The target is an HMA (heavy-metal-associated) domain-containing protein from Bacteroidota. Its site combines two helical stretches with neighboring loops, offering a hydrophobic patch of methionine and valine bordered by polar side chains and exposed backbone.

Target sequence: MRTTVHIQNLICDTCVKTIRNVLTGLDRISDVDVDFKKETVSFNFFTNHDFEHAKHVLEMMGYPILGPDEVLRDLPNT

The binder is an antibody Fv, which starts as: VH: EVTLKESGPALVKPTQTLTLTCTFSGFSLTTVMMGVGWIRQPPGKALEWLANIYSDDKKYYNPSLKNRLTISKDTSKNQVVLTMTNMDPVDTATYYCARIPGGIIQVWGQGTMVTVSS VL: DIQMTQSPSSLSASVGDRVTITCLASEDIDIFLAWYQQKPGKAPKLLIYAANILESGVPSRFSGSGSGTDYTLTISSLQPEDFATYYCQQFRSYPWTFGGGTKVEIK

Binder residues are marked HC (heavy chain) or LC (light chain), and unmarked residues belong to the target. Numbering runs sequentially along each chain. All structures and outcomes here are computed, with each verdict resting on the score of a predicted interface and not on an experiment.

At the start, the heavy chain meets the loop residues Q8, N9 and P64, and HC G103 forms a backbone-to-backbone hydrogen bond with M60. The light chain covers the helices, with LC F32, LC Y49 and LC F91 gathered around M60 and M61. Each trial alters the best design so far, called the working design.

## Trial 1

HC V32S, HC M33G and LC W96R together rank lower than the start. In CDR-H1, HC V32 originally rests against Q8 and HC M33 against E59 and P64, while LC W96 has no stable contact. The variant cannot be placed reliably on the target. Glycine removes a packing side chain and may loosen the loop, but its share of the loss is not isolated.

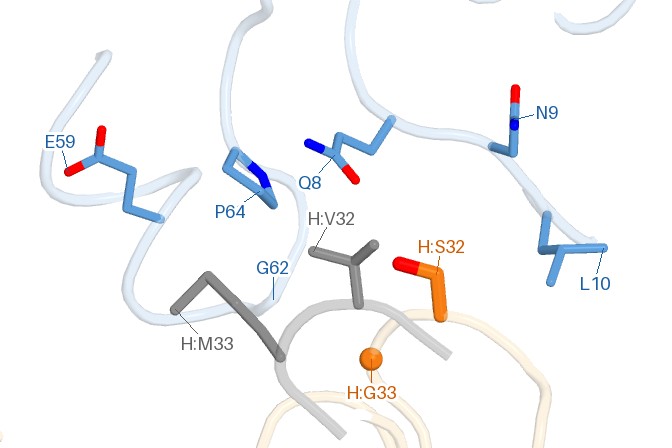
HC V32S and HC M33G near Q8, N9, E59 and P64, with old side chains gray, new ones orange and target residues blue. Only one of the repeated predictions is pictured each time, with dashes for its possible hydrogen bonds; the text counts only contacts that most of the models share.

## Trial 2

With HC V32S, HC Y54W and HC P101F, predicted affinity rises sharply. In CDR-H3, the proline only grazes M60, M61 and G62, whereas phenylalanine lies against N9, G62 and Y63. HC S32 exchanges packing against Q8 for a hydrogen bond and keeps its backbone bond to N9. Neither residue at HC 54 engages the target steadily. Elsewhere, LC Y49 gains a hydrogen bond to T18, while both it and HC I104 lose their packing against M61.

A broad ring covering loop surface that proline hardly reaches is a plausible source of the gain, although the edits are not separated. All three enter the working design.

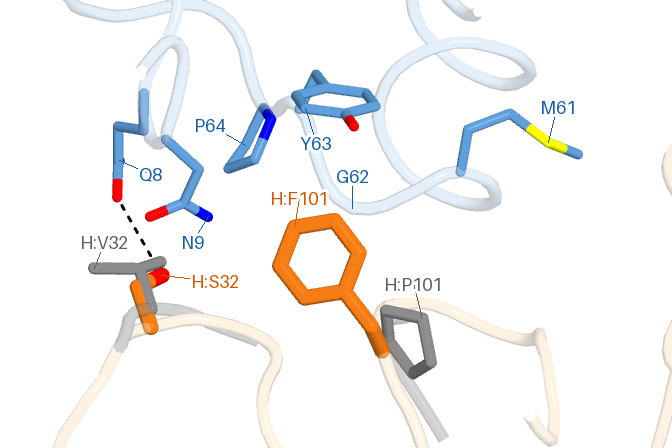
HC V32S and HC P101F beside Q8, N9, G62 and Y63.

## Trial 3

The calculation strongly disfavors HC G102M, HC G103I and LC D30L. Both CDR-H3 glycines lie close to M60, the second bonded to its backbone, and LC D30 in CDR-L1 hydrogen-bonds to H53. No dependable pose emerges. Bulky side chains may obstruct the close approach of the loop, and leucine cannot reproduce the aspartate's side-chain hydrogen bond.

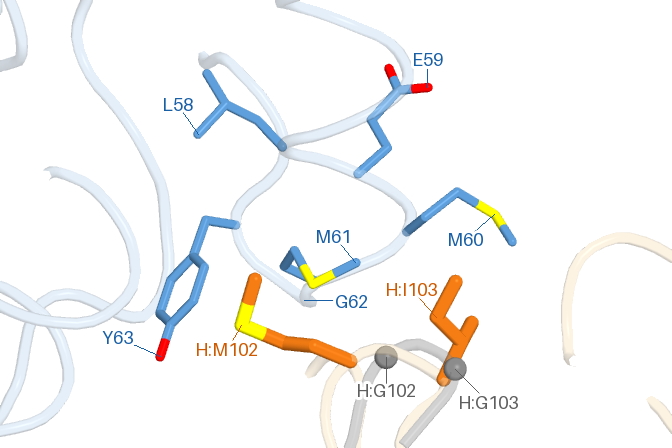
HC G102M and HC G103I, overlaid on the working design's pose near M60, M61 and G62.

## Trial 4

Computed binding goes down steeply with HC S32P, HC F101V and LC Y49F. The model cannot settle on a pose, but each edit removes something in use. Proline lacks the serine's hydrogen-bond donors beside Q8 and N9, valine is probably too short to span N9, G62 and Y63, and phenylalanine at framework position LC 49 has no hydroxyl to offer T18.

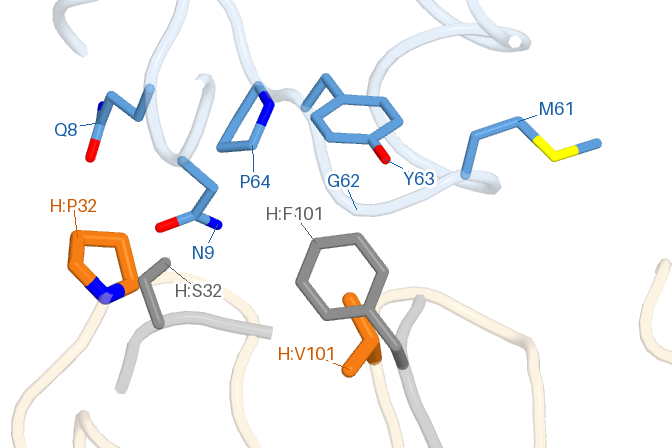
HC F101V and HC S32P with Q8, N9, G62 and Y63.

## Trial 5

HC T31R, HC M33S and HC D56N leave the ranking about level. HC R31 reaches I11, where threonine only brushes N9. HC S33 gives up contact with P64 but stays against G62 and hydrogen-bonds to its backbone. HC 56 in CDR-H2 remains without a steady partner, and LC I31 loses contact with V57. The gains and losses may offset one another, and the edits are not kept.

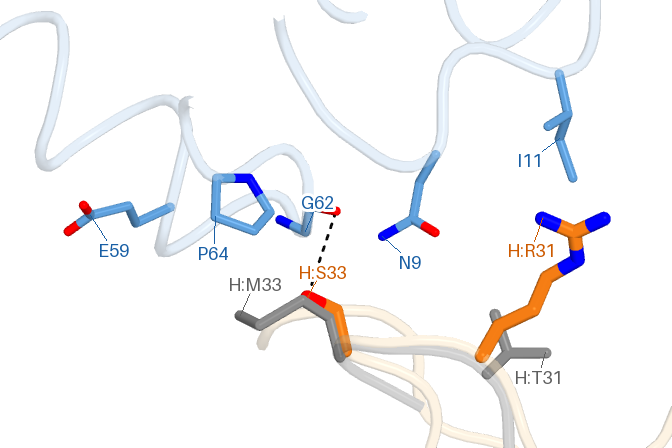
HC M33S and HC T31R near N9, I11, G62 and P64.

## Trial 6

The variant with HC S32A, HC M33G and LC R92Y is far inferior by the score. Its placement is uncertain, so only the old contacts offer clues. Alanine removes the hydroxyl available to Q8, and glycine removes the side chain lying against G62 and P64. LC R92 in CDR-L3 merely skims M60, making weakened CDR-H1 contacts the more obvious, though unproven, explanation.

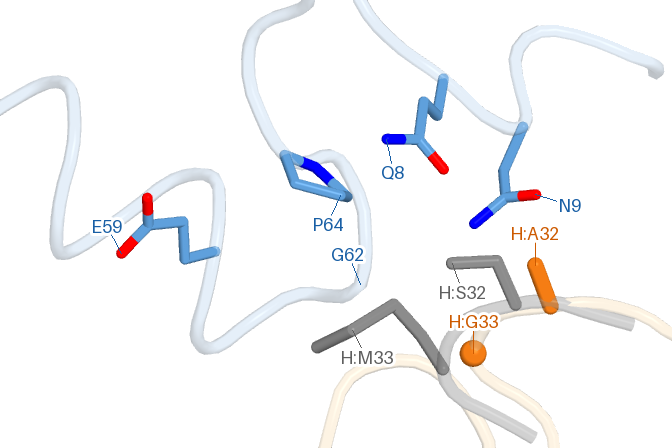
HC S32A and HC M33G, superimposed on the working design's pose beside Q8, N9, G62 and P64.

## Trial 7

Predicted affinity falls with HC S32Y, LC I53T and LC R92V. Tyrosine keeps the backbone bond to N9 and leans on Q8 and P64, but the hydrogen bond to Q8 disappears. In CDR-L2, the smaller LC T53 retains V22 and loses N21, while LC 92 stays marginal.

HC I104 and LC Y49 gain contact with M61, and LC A50 with V22. However, LC F32 loses M61 and LC F91 loses both methionines, which suggests that the new packing does not repay the disturbance of these rings.

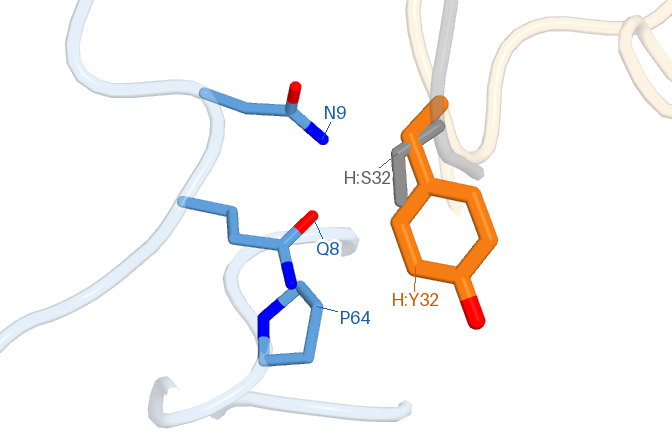
HC S32Y with Q8, N9 and P64.

## Trial 8

HC S32M, HC F101Y and LC I31R rank much lower. No trustworthy pose is available to explain why. Methionine replaces a small polar partner of Q8, tyrosine adds a hydroxyl that may not fit near N9, G62 and Y63, and arginine puts a charge where LC I31 meets the nonpolar V57. Any of these could contribute.

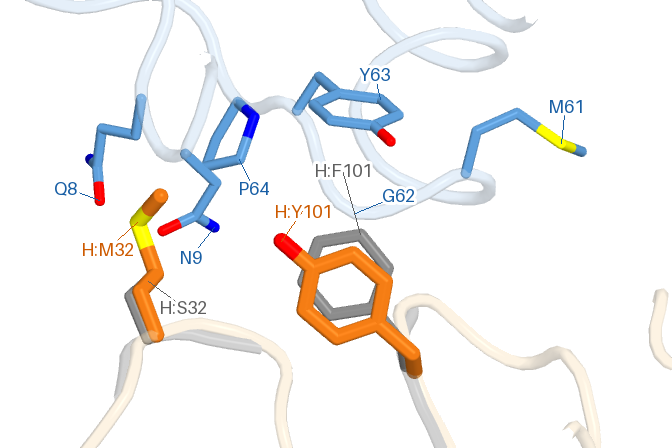
HC F101Y and HC S32M, laid onto the working design's pose near Q8, N9, G62 and Y63.

## Trial 9

The combination of HC S32T, HC F101N and LC F32Y is heavily disfavored by the calculation. In the working design, LC F32 of CDR-L1 nestles among H56, V57, M60 and M61, where an added hydroxyl could be costly to bury. Asparagine also removes the ring at HC 101, and threonine adds a branch beside Q8. Without a reliable pose, these remain possible causes only.

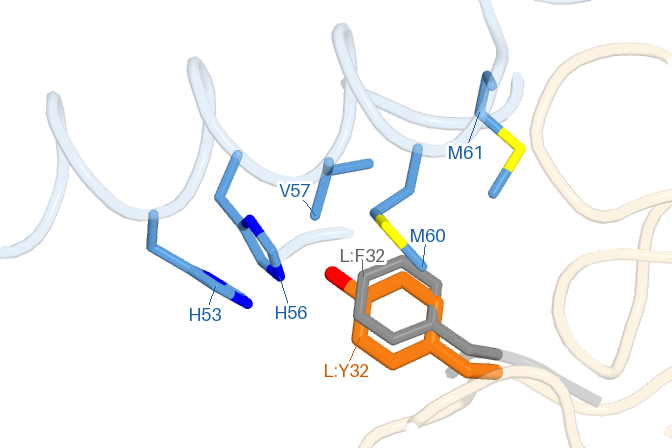
LC F32Y, overlaid on the working design's pose among H56, V57, M60 and M61.

## Trial 10

Computed binding is essentially unchanged by HC T31I, HC I104T and LC N52G. Before and after, HC 31 only grazes N9, HC 104 only grazes M61, and LC 52 has no lasting contact. LC Y49 regains M61, while LC F32 loses it and LC F91 loses M60. The slight involvement of the edited positions may explain the tolerance. The working design stays as it is.

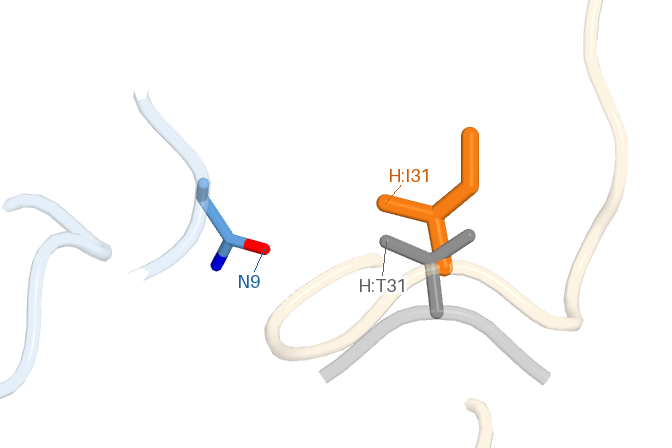
HC T31I beside N9.

## Trial 11

With LC N52R, LC I53N and LC W96R, the design ranks higher. Two positions that had no steady contact now hydrogen-bond to target backbone: LC R52 in CDR-L2 to G25, and LC R96 in CDR-L3 to T78. LC N53 preserves the contacts with N21 and V22. HC I104 and LC Y49 settle against M61, and LC Y49 also meets V22. In exchange, LC F32 loses M61, and the hydrogen bonds from HC S32 to Q8 and LC Y49 to T18 disappear.

Arginine's length and hydrogen-bond donors suit exposed carbonyls at the rim of a site, which may account for the improvement. All three edits are carried forward.

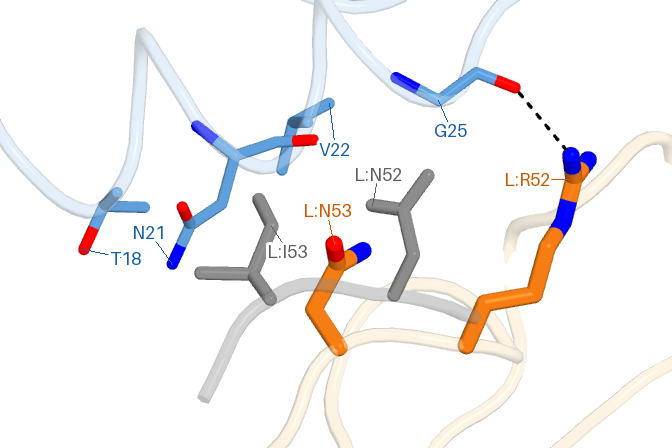
LC I53N and LC N52R near T18, N21, V22 and G25.

## Trial 12

LC D30Y, with the reversions LC N53I and LC R96W, makes predicted affinity fall sharply. The edits replace the hydrogen-bond partners of H53 and T78, and the variant finds no convincing pose. Isoleucine at LC 53 and tryptophan at LC 96 both occur in earlier working designs, so suspicion falls on the bulky tyrosine beside H53, although it is not tested alone.

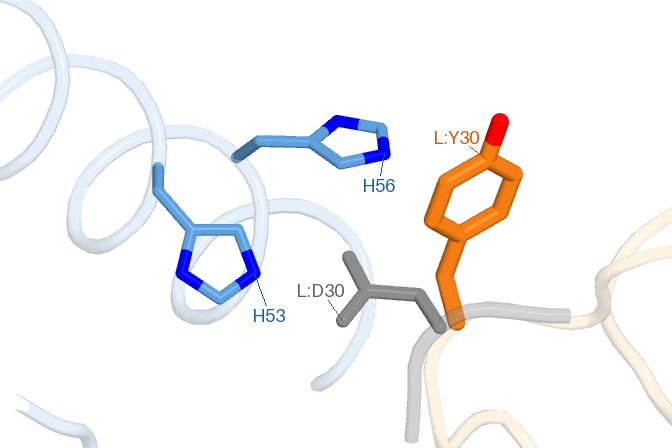
LC D30Y, superimposed on the working design's pose beside H53 and H56.

## Trial 13

HC Y60Q, HC F101W and LC N53T prove markedly inferior by the score. Tryptophan keeps the contacts with N9, G62 and Y63 and adds a hydrogen bond to the M61 backbone. LC Y49 also bonds to T18, and LC A50 meets V22. Against this, HC S32 loses its backbone bond to N9, LC T53 loses N21, and HC 60 loses a faint touch on N77. The larger ring may displace CDR-H1, but the contacts do not readily explain so large a drop.

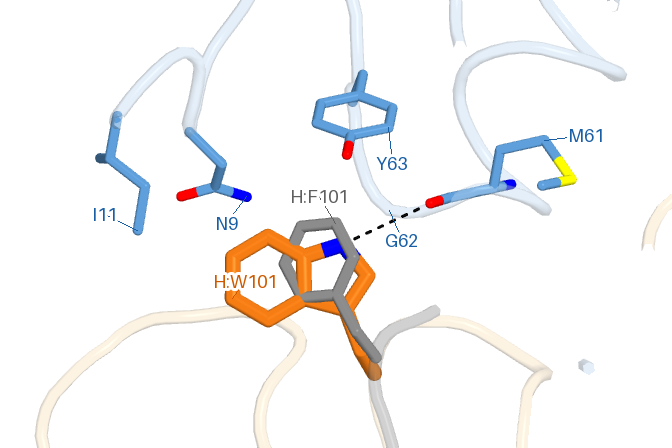
HC F101W with N9, M61, G62 and Y63.

## Trial 14

The calculation has no clear preference between HC T31L, HC M33S plus LC N53I and the working design. HC 31 remains at the fringe of N9 and I11, HC S33 again trades P64 for a bond to the G62 backbone, and LC I53 still meets N21 and V22. LC R52 loses its bond to G25 and LC Y49 its contact with V22, but new hydrogen bonds from HC S32 to Q8 and N9 and from LC Y49 to T18 may compensate. The edits are not adopted.

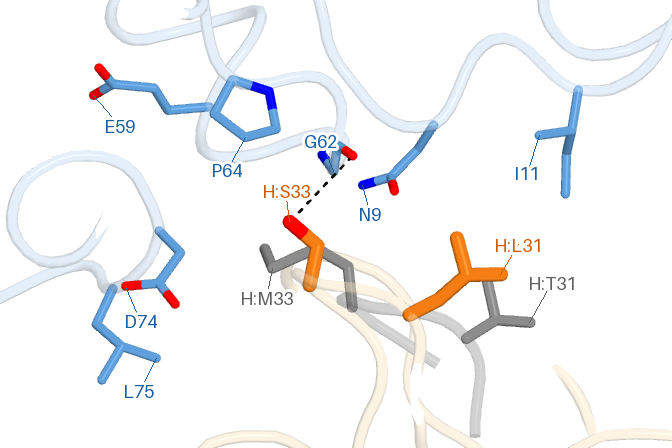
HC M33S and HC T31L near N9, I11, G62 and P64.

## Trial 15

HC M33G, HC F101L and LC N53I send computed binding far down. HC G33 abandons G62 and P64 and only brushes N9, while HC L101 holds G62 and Y63 but no longer reaches N9. New contacts of HC T31 with N9, HC S32 with Q8 and LC A50 with M61 appear insufficient to compensate. Since LC I53 keeps its contacts and is tolerated in trial 14, the heavy-chain edits are the likelier cause.

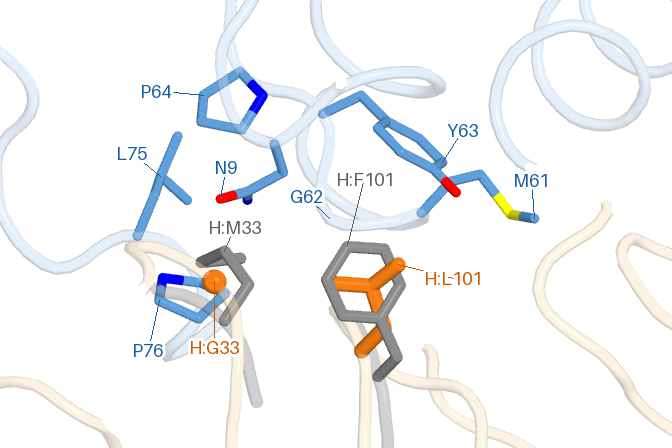
HC F101L and HC M33G beside N9, G62, Y63 and P64.

## Trial 16

A design bearing HC T31R, HC G103V and LC N53I ranks far lower. HC R31 reaches I11, LC I53 keeps N21 and V22, and HC V103 retains the backbone bond to M60 while adding packing there. Elsewhere, LC Y49 loses V22 and LC F91 loses M61. The other two edits each appear in neutral trials, so valine is the main suspect. It may strain the loop or crowd the light chain, though its own contacts show no defect.

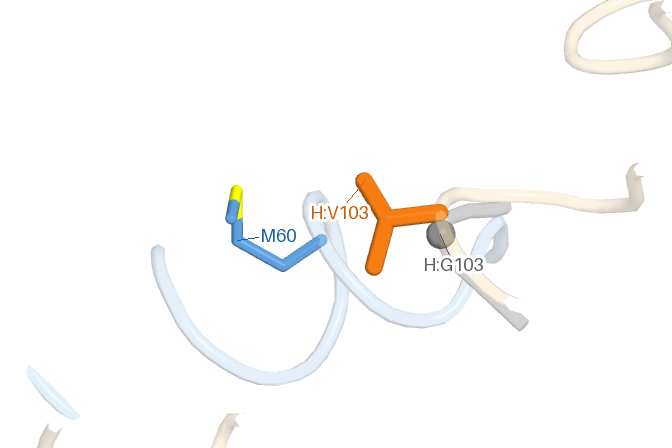
HC G103V beside M60.

## The resulting design

The best design overall is that of trial 11, which carries HC V32S, HC Y54W, HC P101F, LC N52R, LC I53N and LC W96R. It ranks far higher than the start, and its interface is predicted with confidence.

Final sequence: VH: EVTLKESGPALVKPTQTLTLTCTFSGFSLTTSMMGVGWIRQPPGKALEWLANIWSDDKKYYNPSLKNRLTISKDTSKNQVVLTMTNMDPVDTATYYCARIFGGIIQVWGQGTMVTVSS VL: DIQMTQSPSSLSASVGDRVTITCLASEDIDIFLAWYQQKPGKAPKLLIYAARNLESGVPSRFSGSGSGTDYTLTISSLQPEDFATYYCQQFRSYPRTFGGGTKVEIK

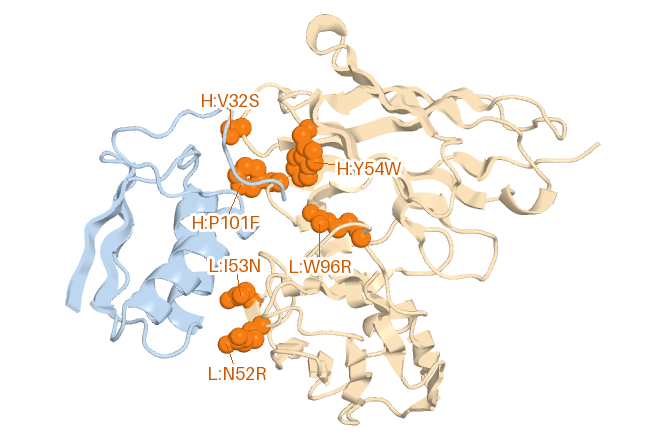
The whole final complex, with the target pale blue, the binder pale orange and side chains that differ from the start as orange spheres.

## What the predictions favor

Because edits come in groups, preferences at single positions are inferences. At the center, the predictions favor hydrophobic cover for V57, M60 and M61, supplied by LC I31, LC F32, LC Y49 and LC F91. They also favor glycines at HC 102 and HC 103, whose backbones bond to T78 and M60 respectively.

Against N9, G62 and Y63, the preferred residue is phenylalanine at HC 101, with every design carrying a smaller, larger or more polar alternative ranking far lower. Nearby, serine suits HC 32, whose backbone bonds to N9, and HC 33 can engage G62 through either methionine packing or a serine hydrogen bond.

At the rim, the favored design offers polar partners: LC D30 for H53, and arginines at LC 52 and LC 96 for the backbones of G25 and T78. HC 31 appears permissive, and LC 53 accepts asparagine or isoleucine, both of which reach N21 and V22.

The predictions argue against glycine at HC 33, bulk at HC 102 or HC 103, threonine at LC 53, large hydrophobic residues at LC 30, and added polarity over the hydrophobic center. An extra contact does not ensure higher predicted affinity when established ones are disturbed.